# An antibody Fv against a DUF982 domain: the interface, residue by residue

Target, a DUF982 domain-containing protein from Hyphomicrobiales (the sequence may be one domain of it): MAEDHFEVVTIETDQPGRLANITNTRQAAERLTEKWPAAHKGALYRKAVKACVDHLRGKKDAGAVRKAFIGAAREADIFVREGRHFG

Starting antibody Fv, heavy chain (H:) and light chain (L:), each numbered sequentially along the chain as shown: VH: QVQLQETGGGLVQPGGSMKISCVTSGFTDGFPDVSWVRQSPGKGLEWVAEIDDDDPDETTYYAPSVKGRFTVSRDDSQNMVYLQMNNLRAEDTGIYYCAQDDLLEFSLAYWGQGTTVTVSS VL: DIVLTQTPLTLPVSPGQRATISCRASQSLTLGSISLLNWYQQKPGQPPKLLVHAASNLASGVPARFSGSGSGTDFTLTIHPVEPEDFATYYCQQYIADPLTFGGGTKLEIK

Structure prediction before any mutation:
Amino acid sequence: MAEDHFEVVTIETDQPGRLANITNTRQAAERLTEKWPAAHKGALYRKAVKACVDHLRGKKDAGAVRKAFIGAAREADIFVREGRHFG
Amino acid sequence: QVQLQETGGGLVQPGGSMKISCVTSGFTDGFPDVSWVRQSPGKGLEWVAEIDDDDPDETTYYAPSVKGRFTVSRDDSQNMVYLQMNNLRAEDTGIYYCAQDDLLEFSLAYWGQGTTVTVSS
Amino acid sequence: DIVLTQTPLTLPVSPGQRATISCRASQSLTLGSISLLNWYQQKPGQPPKLLVHAASNLASGVPARFSGSGSGTDFTLTIHPVEPEDFATYYCQQYIADPLTFGGGTKLEIK
Repeated sequence: MAEDHFEVVTIETDQPGRLANITNTRQAAERLTEKWPAAHKGALYRKAVKACVDHLRGKKDAGAVRKAFIGAAREADIFVREGRHFG
Repeated sequence: QVQLQETGGGLVQPGGSMKISCVTSGFTDGFPDVSWVRQSPGKGLEWVAEIDDDDPDETTYYAPSVKGRFTVSRDDSQNMVYLQMNNLRAEDTGIYYCAQDDLLEFSLAYWGQGTTVTVSS
Repeated sequence: DIVLTQTPLTLPVSPGQRATISCRASQSLTLGSISLLNWYQQKPGQPPKLLVHAASNLASGVPARFSGSGSGTDFTLTIHPVEPEDFATYYCQQYIADPLTFGGGTKLEIK
């Protein structure tokens, strides 16, 4: 369940020149809870954490997590792209 | 101040039906997610059902032991949550609590006082 | 279903002593840094009262003598010093998978 794949979301990390590719709820939750920019934990961040927990509980699907995670990443200004190959 | 209060418990025969209610008040951030939890000497605390305030519709969830027999519902205009219990069995006997599920704390943060349901011949 | 096993079932202590209550889960309750394990106190004739959420966060109004710790499958509630009002039954509860489940309880008794 937490390993159900969704189409990749790419975000910036705190390490210069390094990006992270997120494809499932476990990866999203690890980013949100361990590595998220502290100054950017707003309303969309909280919705993303809730979506991850809801997916674990079986209440939401992986698509709901992905959507919420993109919102949180945009709120934090670390969103890079969605999907595997964009030019 | 969040407050919950259950009503409607009593004695019912096996195979019978009963509807219990939960009055909610004091919520400031929309309508809460509400769970029903029951307690009995034989099984302790057991989560039974939940009704969430999800967009676009309210969504309900059930423990396997009651799925198909119990229905949770909500009347926002009266701040009420209901649990309709059908085809009741002796093992459904217990104290039924409604509790607020907290989105940010992932816990059952506020509980009512409980109402007793007794299923006995 | 996730099984939560509490030990001991009964814990006799005197006021002023330390009480340590364990909860072990049949599978991990931790995702990243979130540990979805809660602790509740229940006195006779009362509903459960939330003490700790997310393994270690005290609920509002809970005295500092209560503390929670642990991750993965092993969690602990500690009370020190134990006060007369703390004699009650304590339950752990997981929030990571439906059905939500509770431990069987630990009754803290006066020694």

The structures described here, and the direction of every binding change, were computed and have not been confirmed by measurement.

## CDR-L3 beside target Arg57

The first variant carried L:Y95A. In the starting design, L:Tyr95 sat in CDR-L3, where its ring packed against target Val53 and Arg57 and it also hydrogen-bonded to Arg57. On the matter of L:Y95A, predicted binding suffered badly, and the starting design remained the incumbent. L:Ala95 made no steady contact with the target, and the whole modelled pose shifted. L:Leu36 lost its packing on Val53 and L:Ile96 its packing on Leu56, while H:Leu103 moved from Lys50 to Arg46. The likely reason is size: a methyl group cannot replace an aromatic ring that covers both a valine and an arginine.

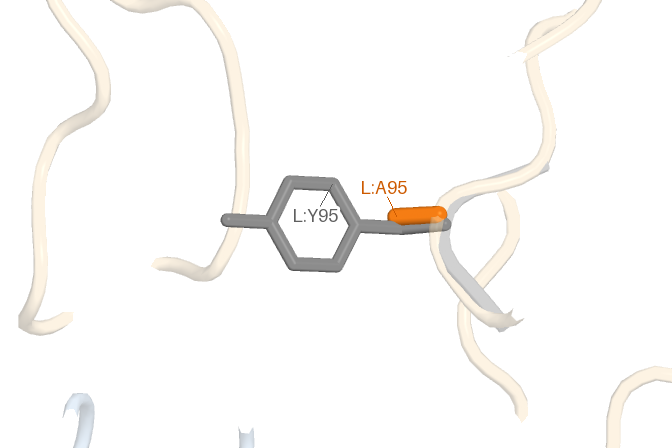
Close-up of L:Y95A, with the old binder laid onto the new pose, the old side chain in gray and the new one in orange; target residues would be blue, but none is close enough to be drawn. Only one of the repeated predictions is pictured each time, with dashes for its possible hydrogen bonds; the text goes by what most predictions agree on, which may be fewer bonds.

## The heavy-chain loops and the target's basic residues

The next variant, H:L104D, changed a CDR-H3 leucine that packed against target Arg46. One would expect the H:L104D variant to bind the target more tightly than the starting design, by a clear margin, so H:Asp104 was carried forward. In the model the new aspartate only grazed Arg46, so the contacts account for the gain only in part. An acidic side chain near a basic one is a plausible source of some of it.

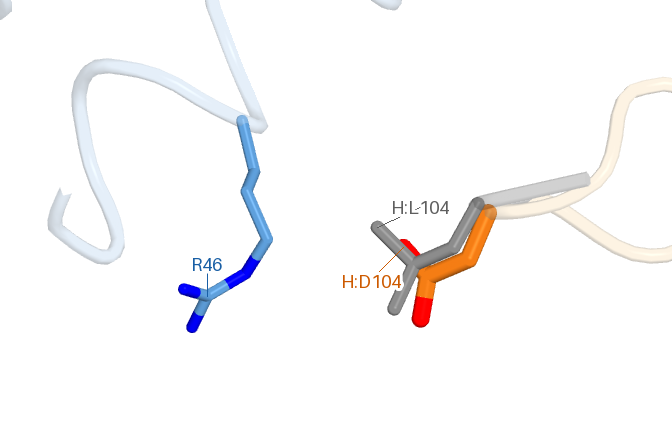
Close-up of H:L104D, with target Arg46 drawn.

H:E50Y came next, in CDR-H2. H:Glu50 formed salt bridges with two target residues, Arg57 and Lys59. Per the model, binding after H:E50Y moved sharply downward relative to the incumbent, and the glutamate was kept. The tyrosine variant gave no binding pose that could be trusted, so its contacts cannot be described. The probable cause is the loss of a negative charge that had been shared between two positively charged residues.

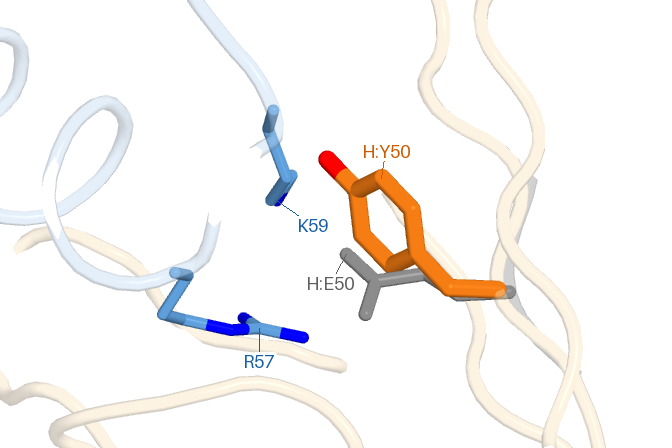
Close-up of H:E50Y, with the variant laid onto the earlier design's pose and target Arg57 and Lys59 drawn.

## CDR-L1 at target Thr33

L:S33P altered a small polar residue in CDR-L1. L:Ser33 was bonded to target Thr33 twice over, once through its own backbone and once from its side chain to the threonine's backbone. On the matter of L:S33P, predicted binding suffered heavily, and the serine stayed. L:Pro33 still packed against Thr33 and Glu34, but both hydrogen bonds were gone, and the neighboring L:Leu31 lost its contact with Cys52. Proline has no side-chain hydroxyl, so it could not have kept the side-chain bond; shape contact alone was apparently a poor substitute.

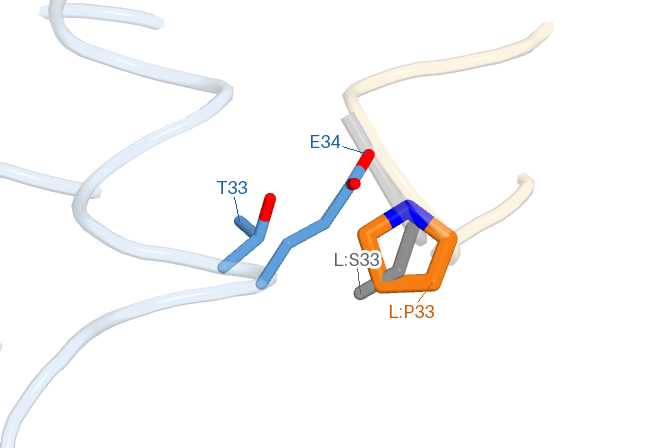
Close-up of L:S33P, with target Thr33 and Glu34 drawn.

## CDR-L3 around Arg57 and Val53

The L:L100N variant replaced a CDR-L3 leucine that packed on target Arg57. One would expect it to bind the target far more weakly than the incumbent, which therefore stood. L:Asn100 did gain a hydrogen bond to Arg57, yet the surroundings lost more: the salt bridge from H:Asp101 to Arg57, the hydrogen bond from L:Tyr95 to the same arginine, and the packing of H:Phe106 on Val53. A polar side chain seems not to have replaced the leucine's apolar bulk, although the model cannot say which loss mattered most.

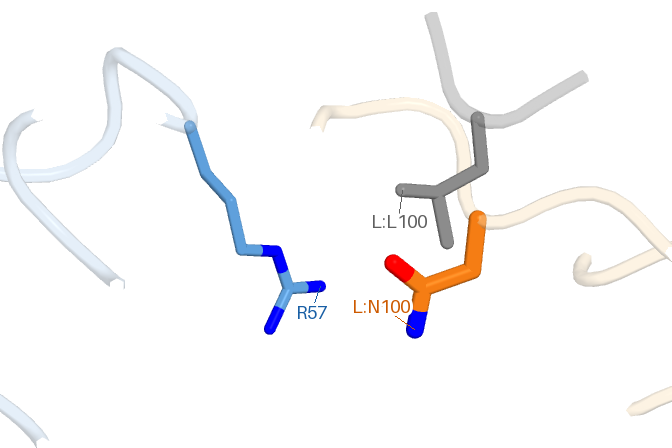
Close-up of L:L100N, with target Arg57 drawn.

L:Y95A was then tried again, this time in the incumbent carrying H:Asp104. L:Tyr95 still packed on target Val53 and Arg57 and still hydrogen-bonded to Arg57. Per the model, binding after L:Y95A moved downward once more, plainly though less drastically than in the starting design, and the tyrosine was retained. L:Ala95 made only marginal contact with Val53 and Arg57. The same inference holds in both backgrounds: alanine lacks the size to fill the space and the polar group to bond the arginine.

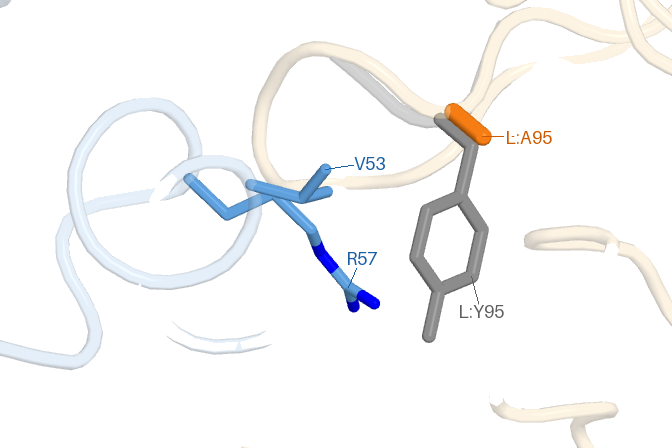
Close-up of L:Y95A in the later background, with target Val53 and Arg57 drawn.

## CDR-L1 and CDR-H1

L:L31P was a substitution in CDR-L1, where L:Leu31 packed against target Ala29, Cys52 and Leu56, a largely apolar group. On the matter of L:L31P, predicted binding suffered severely, and the leucine was kept. No reliable pose came out of the model, so there are no new contacts to read. Proline is smaller and more rigid than leucine, and it probably could not cover the same surface.

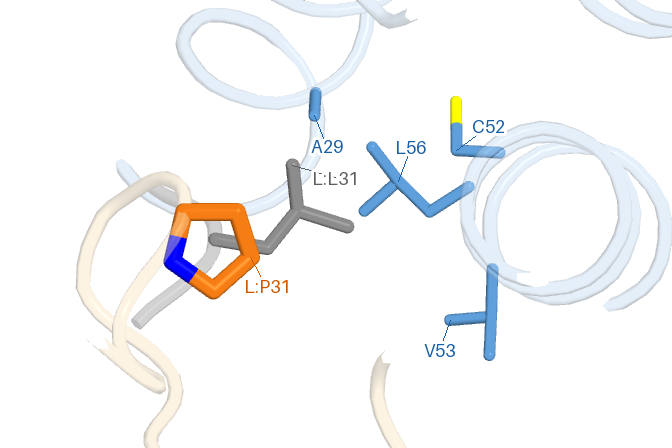
Close-up of L:L31P, with the variant laid onto the earlier design's pose and target Ala29, Cys52, Val53 and Leu56 drawn.

In CDR-H1, H:D33W exchanged an aspartate that only brushed target Lys59 for the largest natural side chain. One would expect the H:D33W variant to bind the target much more weakly than the incumbent, and the aspartate remained. The tryptophan actually made more contact than its predecessor, packing against Lys50, Asp54 and Lys59. However, H:Asp52 lost its salt bridge with Lys59. The bulk of the new ring probably disturbed a charge pairing that was worth more than the surface it covered.

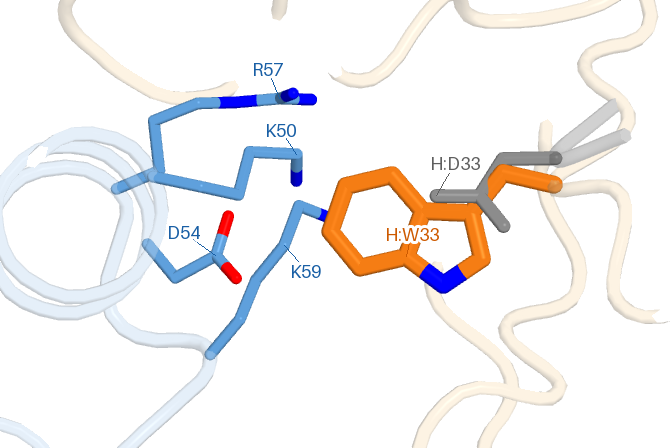
Close-up of H:D33W, with target Lys50, Asp54, Arg57 and Lys59 drawn.

L:L31K returned to the CDR-L1 leucine that packed on target Ala29, Cys52 and Leu56, this time with a long, charged side chain. Per the model, binding after L:L31K moved steeply downward relative to the incumbent, and L:Leu31 stayed. Again the model settled on no dependable pose. Lysine has the length to reach this surface, but its positive charge is poorly suited to apolar neighbors, which is the likeliest explanation.

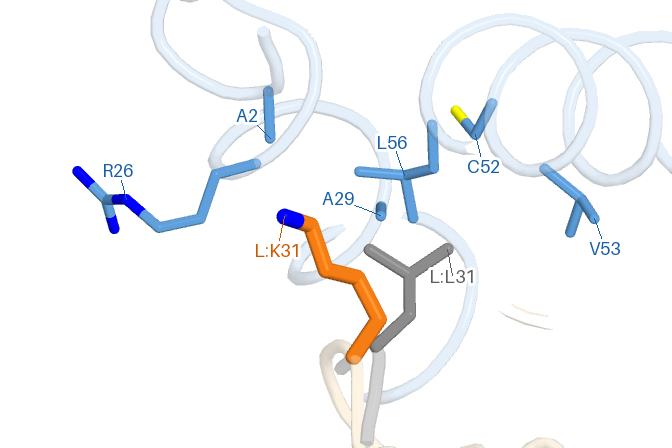
Close-up of L:L31K, with the variant laid onto the earlier design's pose and target residues including Ala29, Cys52, Val53 and Leu56 drawn.

L:I34L was a subtle substitution, one branched apolar side chain for another of the same size. L:Ile34, also in CDR-L1, packed on target Thr33. On the matter of L:I34L, predicted binding improved clearly, and L:Leu34 joined H:Asp104 in the incumbent. The leucine packed on the same threonine as the isoleucine had. The listed contacts therefore do not explain the gain; a slightly better fit of the leucine's shape is possible, but unproven.

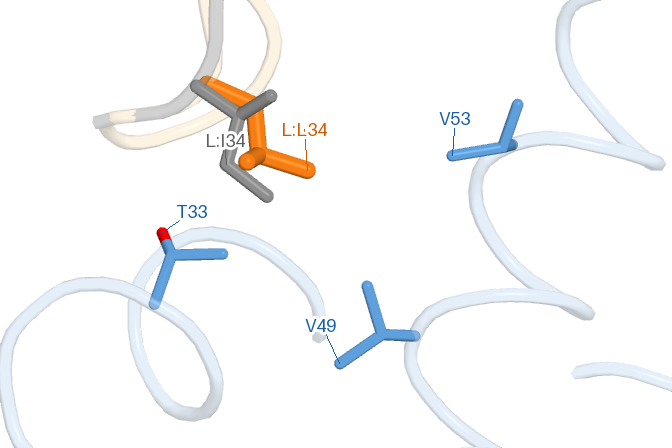
Close-up of L:I34L, with target Thr33, Val49 and Val53 drawn.

## The heavy chain beside Arg46 and Lys50

H:D104M revisited the CDR-H3 position already changed once. In the updated incumbent, H:Asp104 formed a full salt bridge with target Arg46. One would expect the H:D104M variant to bind the target about as tightly as the incumbent, and with no advantage to claim, the aspartate was kept. H:Met104 packed on Arg46 instead of pairing with its charge. An arginine side chain has a long aliphatic stretch as well as a charged end, so either kind of partner may serve. The salt bridge was evidently not indispensable in the model.

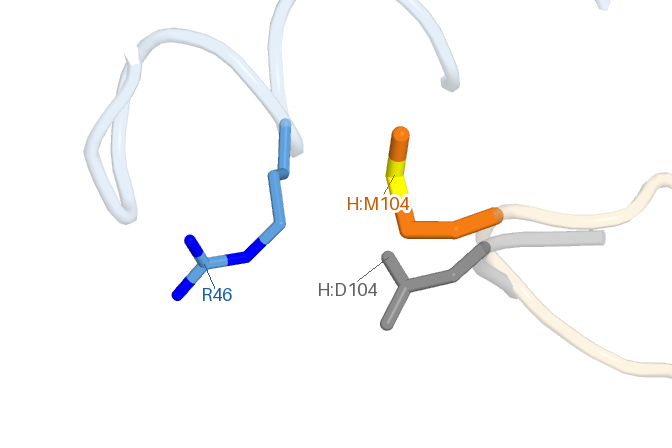
Close-up of H:D104M, with target Arg46 drawn.

H:D33G removed the side chain in CDR-H1 altogether. H:Asp33 by now made only slight contact with target Lys50. Per the model, binding after H:D33G moved neither up nor down to any meaningful degree, and the aspartate stayed. The glycine had no steady contact with the target, and in the light chain L:Leu31 lost its packing on Val53 and L:Leu34 its packing on Thr33. The small effect fits a side chain that had contributed little. It also suggests that the earlier tryptophan failed because of its bulk rather than because the acid was missing.

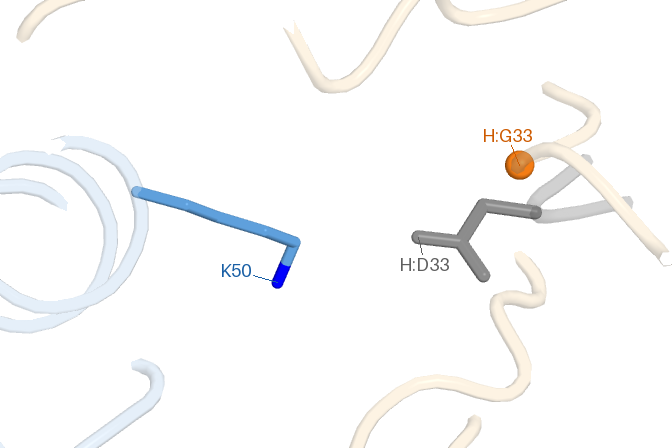
Close-up of H:D33G, with target Lys50 drawn.

## The light-chain loops CDR-L3 and CDR-L1

L:D98N neutralized an acidic residue in CDR-L3. L:Asp98 both packed on target Arg57 and formed a salt bridge with it. On the matter of L:D98N, predicted binding improved clearly, and L:Asn98 was carried forward with H:Asp104 and L:Leu34. The asparagine kept the packing and exchanged the salt bridge for a hydrogen bond. That exchange does not by itself explain a gain. One possibility is that Arg57, already paired with acidic residues of the heavy chain, had little need of another negative charge.

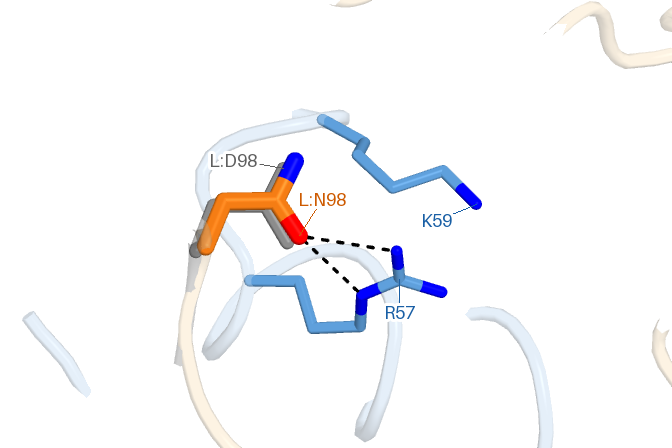
Close-up of L:D98N, with target Arg57 and Lys59 drawn.

L:G32K placed a long, charged side chain in CDR-L1 where L:Gly32 had merely skimmed target Ala29, Glu30, Thr33 and Glu34. One would expect the L:G32K variant to bind the target more weakly than the incumbent, by a clear margin, and the glycine was kept. L:Lys32 packed on Arg26, Ala29 and Glu30, but its neighbors paid for it: L:Leu31 lost Cys52 and Val53, and L:Ser33 lost its backbone hydrogen bond to Thr33. The added bulk probably pushed into a closely fitted stretch of the loop.

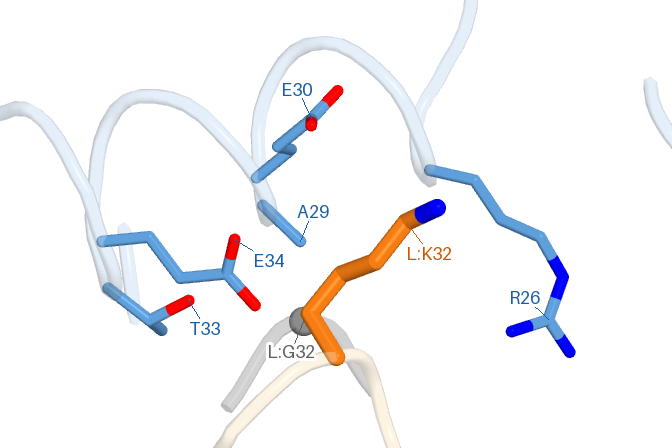
Close-up of L:G32K, with target Arg26, Ala29, Glu30, Thr33 and Glu34 drawn.

L:L100G took away the side chain that packed on target Arg57 from CDR-L3. Per the model, binding after L:L100G moved plainly downward, and L:Leu100 stayed. The glycine touched nothing steadily. H:Asp52 gained packing on Lys59, but the salt bridges from H:Asp101 to Arg57 and from H:Asp104 to Arg46 disappeared, as did the hydrogen bond from L:Asn98 to Arg57. As with asparagine at this position, losing the leucine's apolar bulk is the probable root of the trouble.

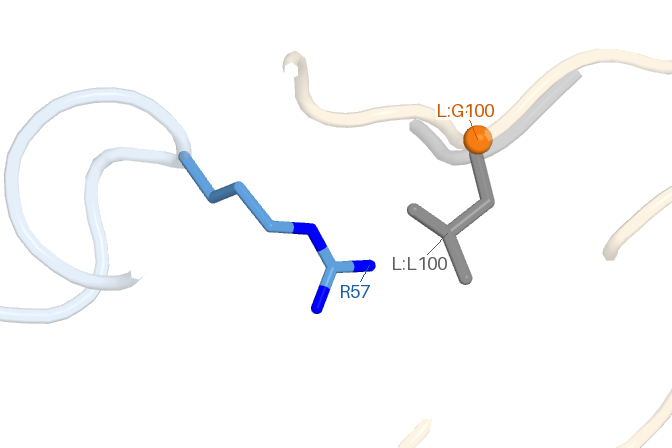
Close-up of L:L100G, with target Arg57 drawn.

## The assembled interface

The overall best design carried H:L104D + L:I34L + L:D98N, and its binding was predicted to be far stronger than that of the starting design.

Final antibody Fv, heavy and light chains: VH: QVQLQETGGGLVQPGGSMKISCVTSGFTDGFPDVSWVRQSPGKGLEWVAEIDDDDPDETTYYAPSVKGRFTVSRDDSQNMVYLQMNNLRAEDTGIYYCAQDDLDEFSLAYWGQGTTVTVSS VL: DIVLTQTPLTLPVSPGQRATISCRASQSLTLGSLSLLNWYQQKPGQPPKLLVHAASNLASGVPARFSGSGSGTDFTLTIHPVEPEDFATYYCQQYIANPLTFGGGTKLEIK

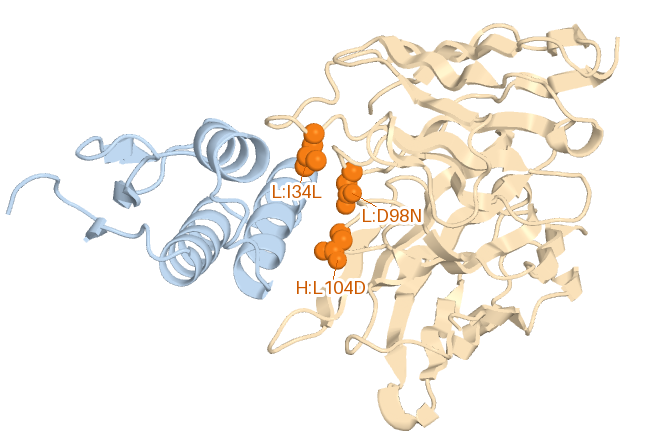
The whole final complex, with the target in pale blue, the binder in pale orange, and the side chains that differ from the start shown as orange spheres.

## What this target wants from a binder

The predictions favor a binder that meets two kinds of surface at once. The first is basic: target Arg46, Lys50, Arg57, Lys59 and Lys60. In the final model the heavy chain answers it with acids, namely H:Asp33, H:Glu50, H:Asp52, H:Asp54, H:Asp101 and H:Asp104. Of these, H:Glu50 has the clearest support, since tyrosine there was predicted to be very costly. H:Asp52, H:Asp54 and H:Asp101 were never varied, so their value is inferred from contacts alone. More acid is not always better: next to Arg57, L:Asn98 was preferred to aspartate. At H:104, aspartate was preferred to leucine, but methionine did about as well as aspartate.

The second surface is apolar, around target Ala29, Cys52, Val53 and Leu56. L:Leu31 belongs here, and neither proline nor lysine was tolerated. L:Tyr95 links this surface to Arg57 and needs its ring; alanine lost ground in both backgrounds. L:Leu100 should remain a sizable apolar residue against Arg57, since both asparagine and glycine weakened predicted binding. Leucine was preferred to isoleucine at L:34, for reasons the contacts do not show.

At target Thr33, the predictions favor keeping L:Ser33 for its hydrogen bonds, and proline should be avoided. Its neighbor L:Gly32 is best left small, given the result with lysine. H:33 accepts aspartate or glycine about equally, but not tryptophan. The general caution is that new contact is not the same as better binding: several substitutions touched the target more, or bonded to it anew, and still lost because neighboring contacts gave way.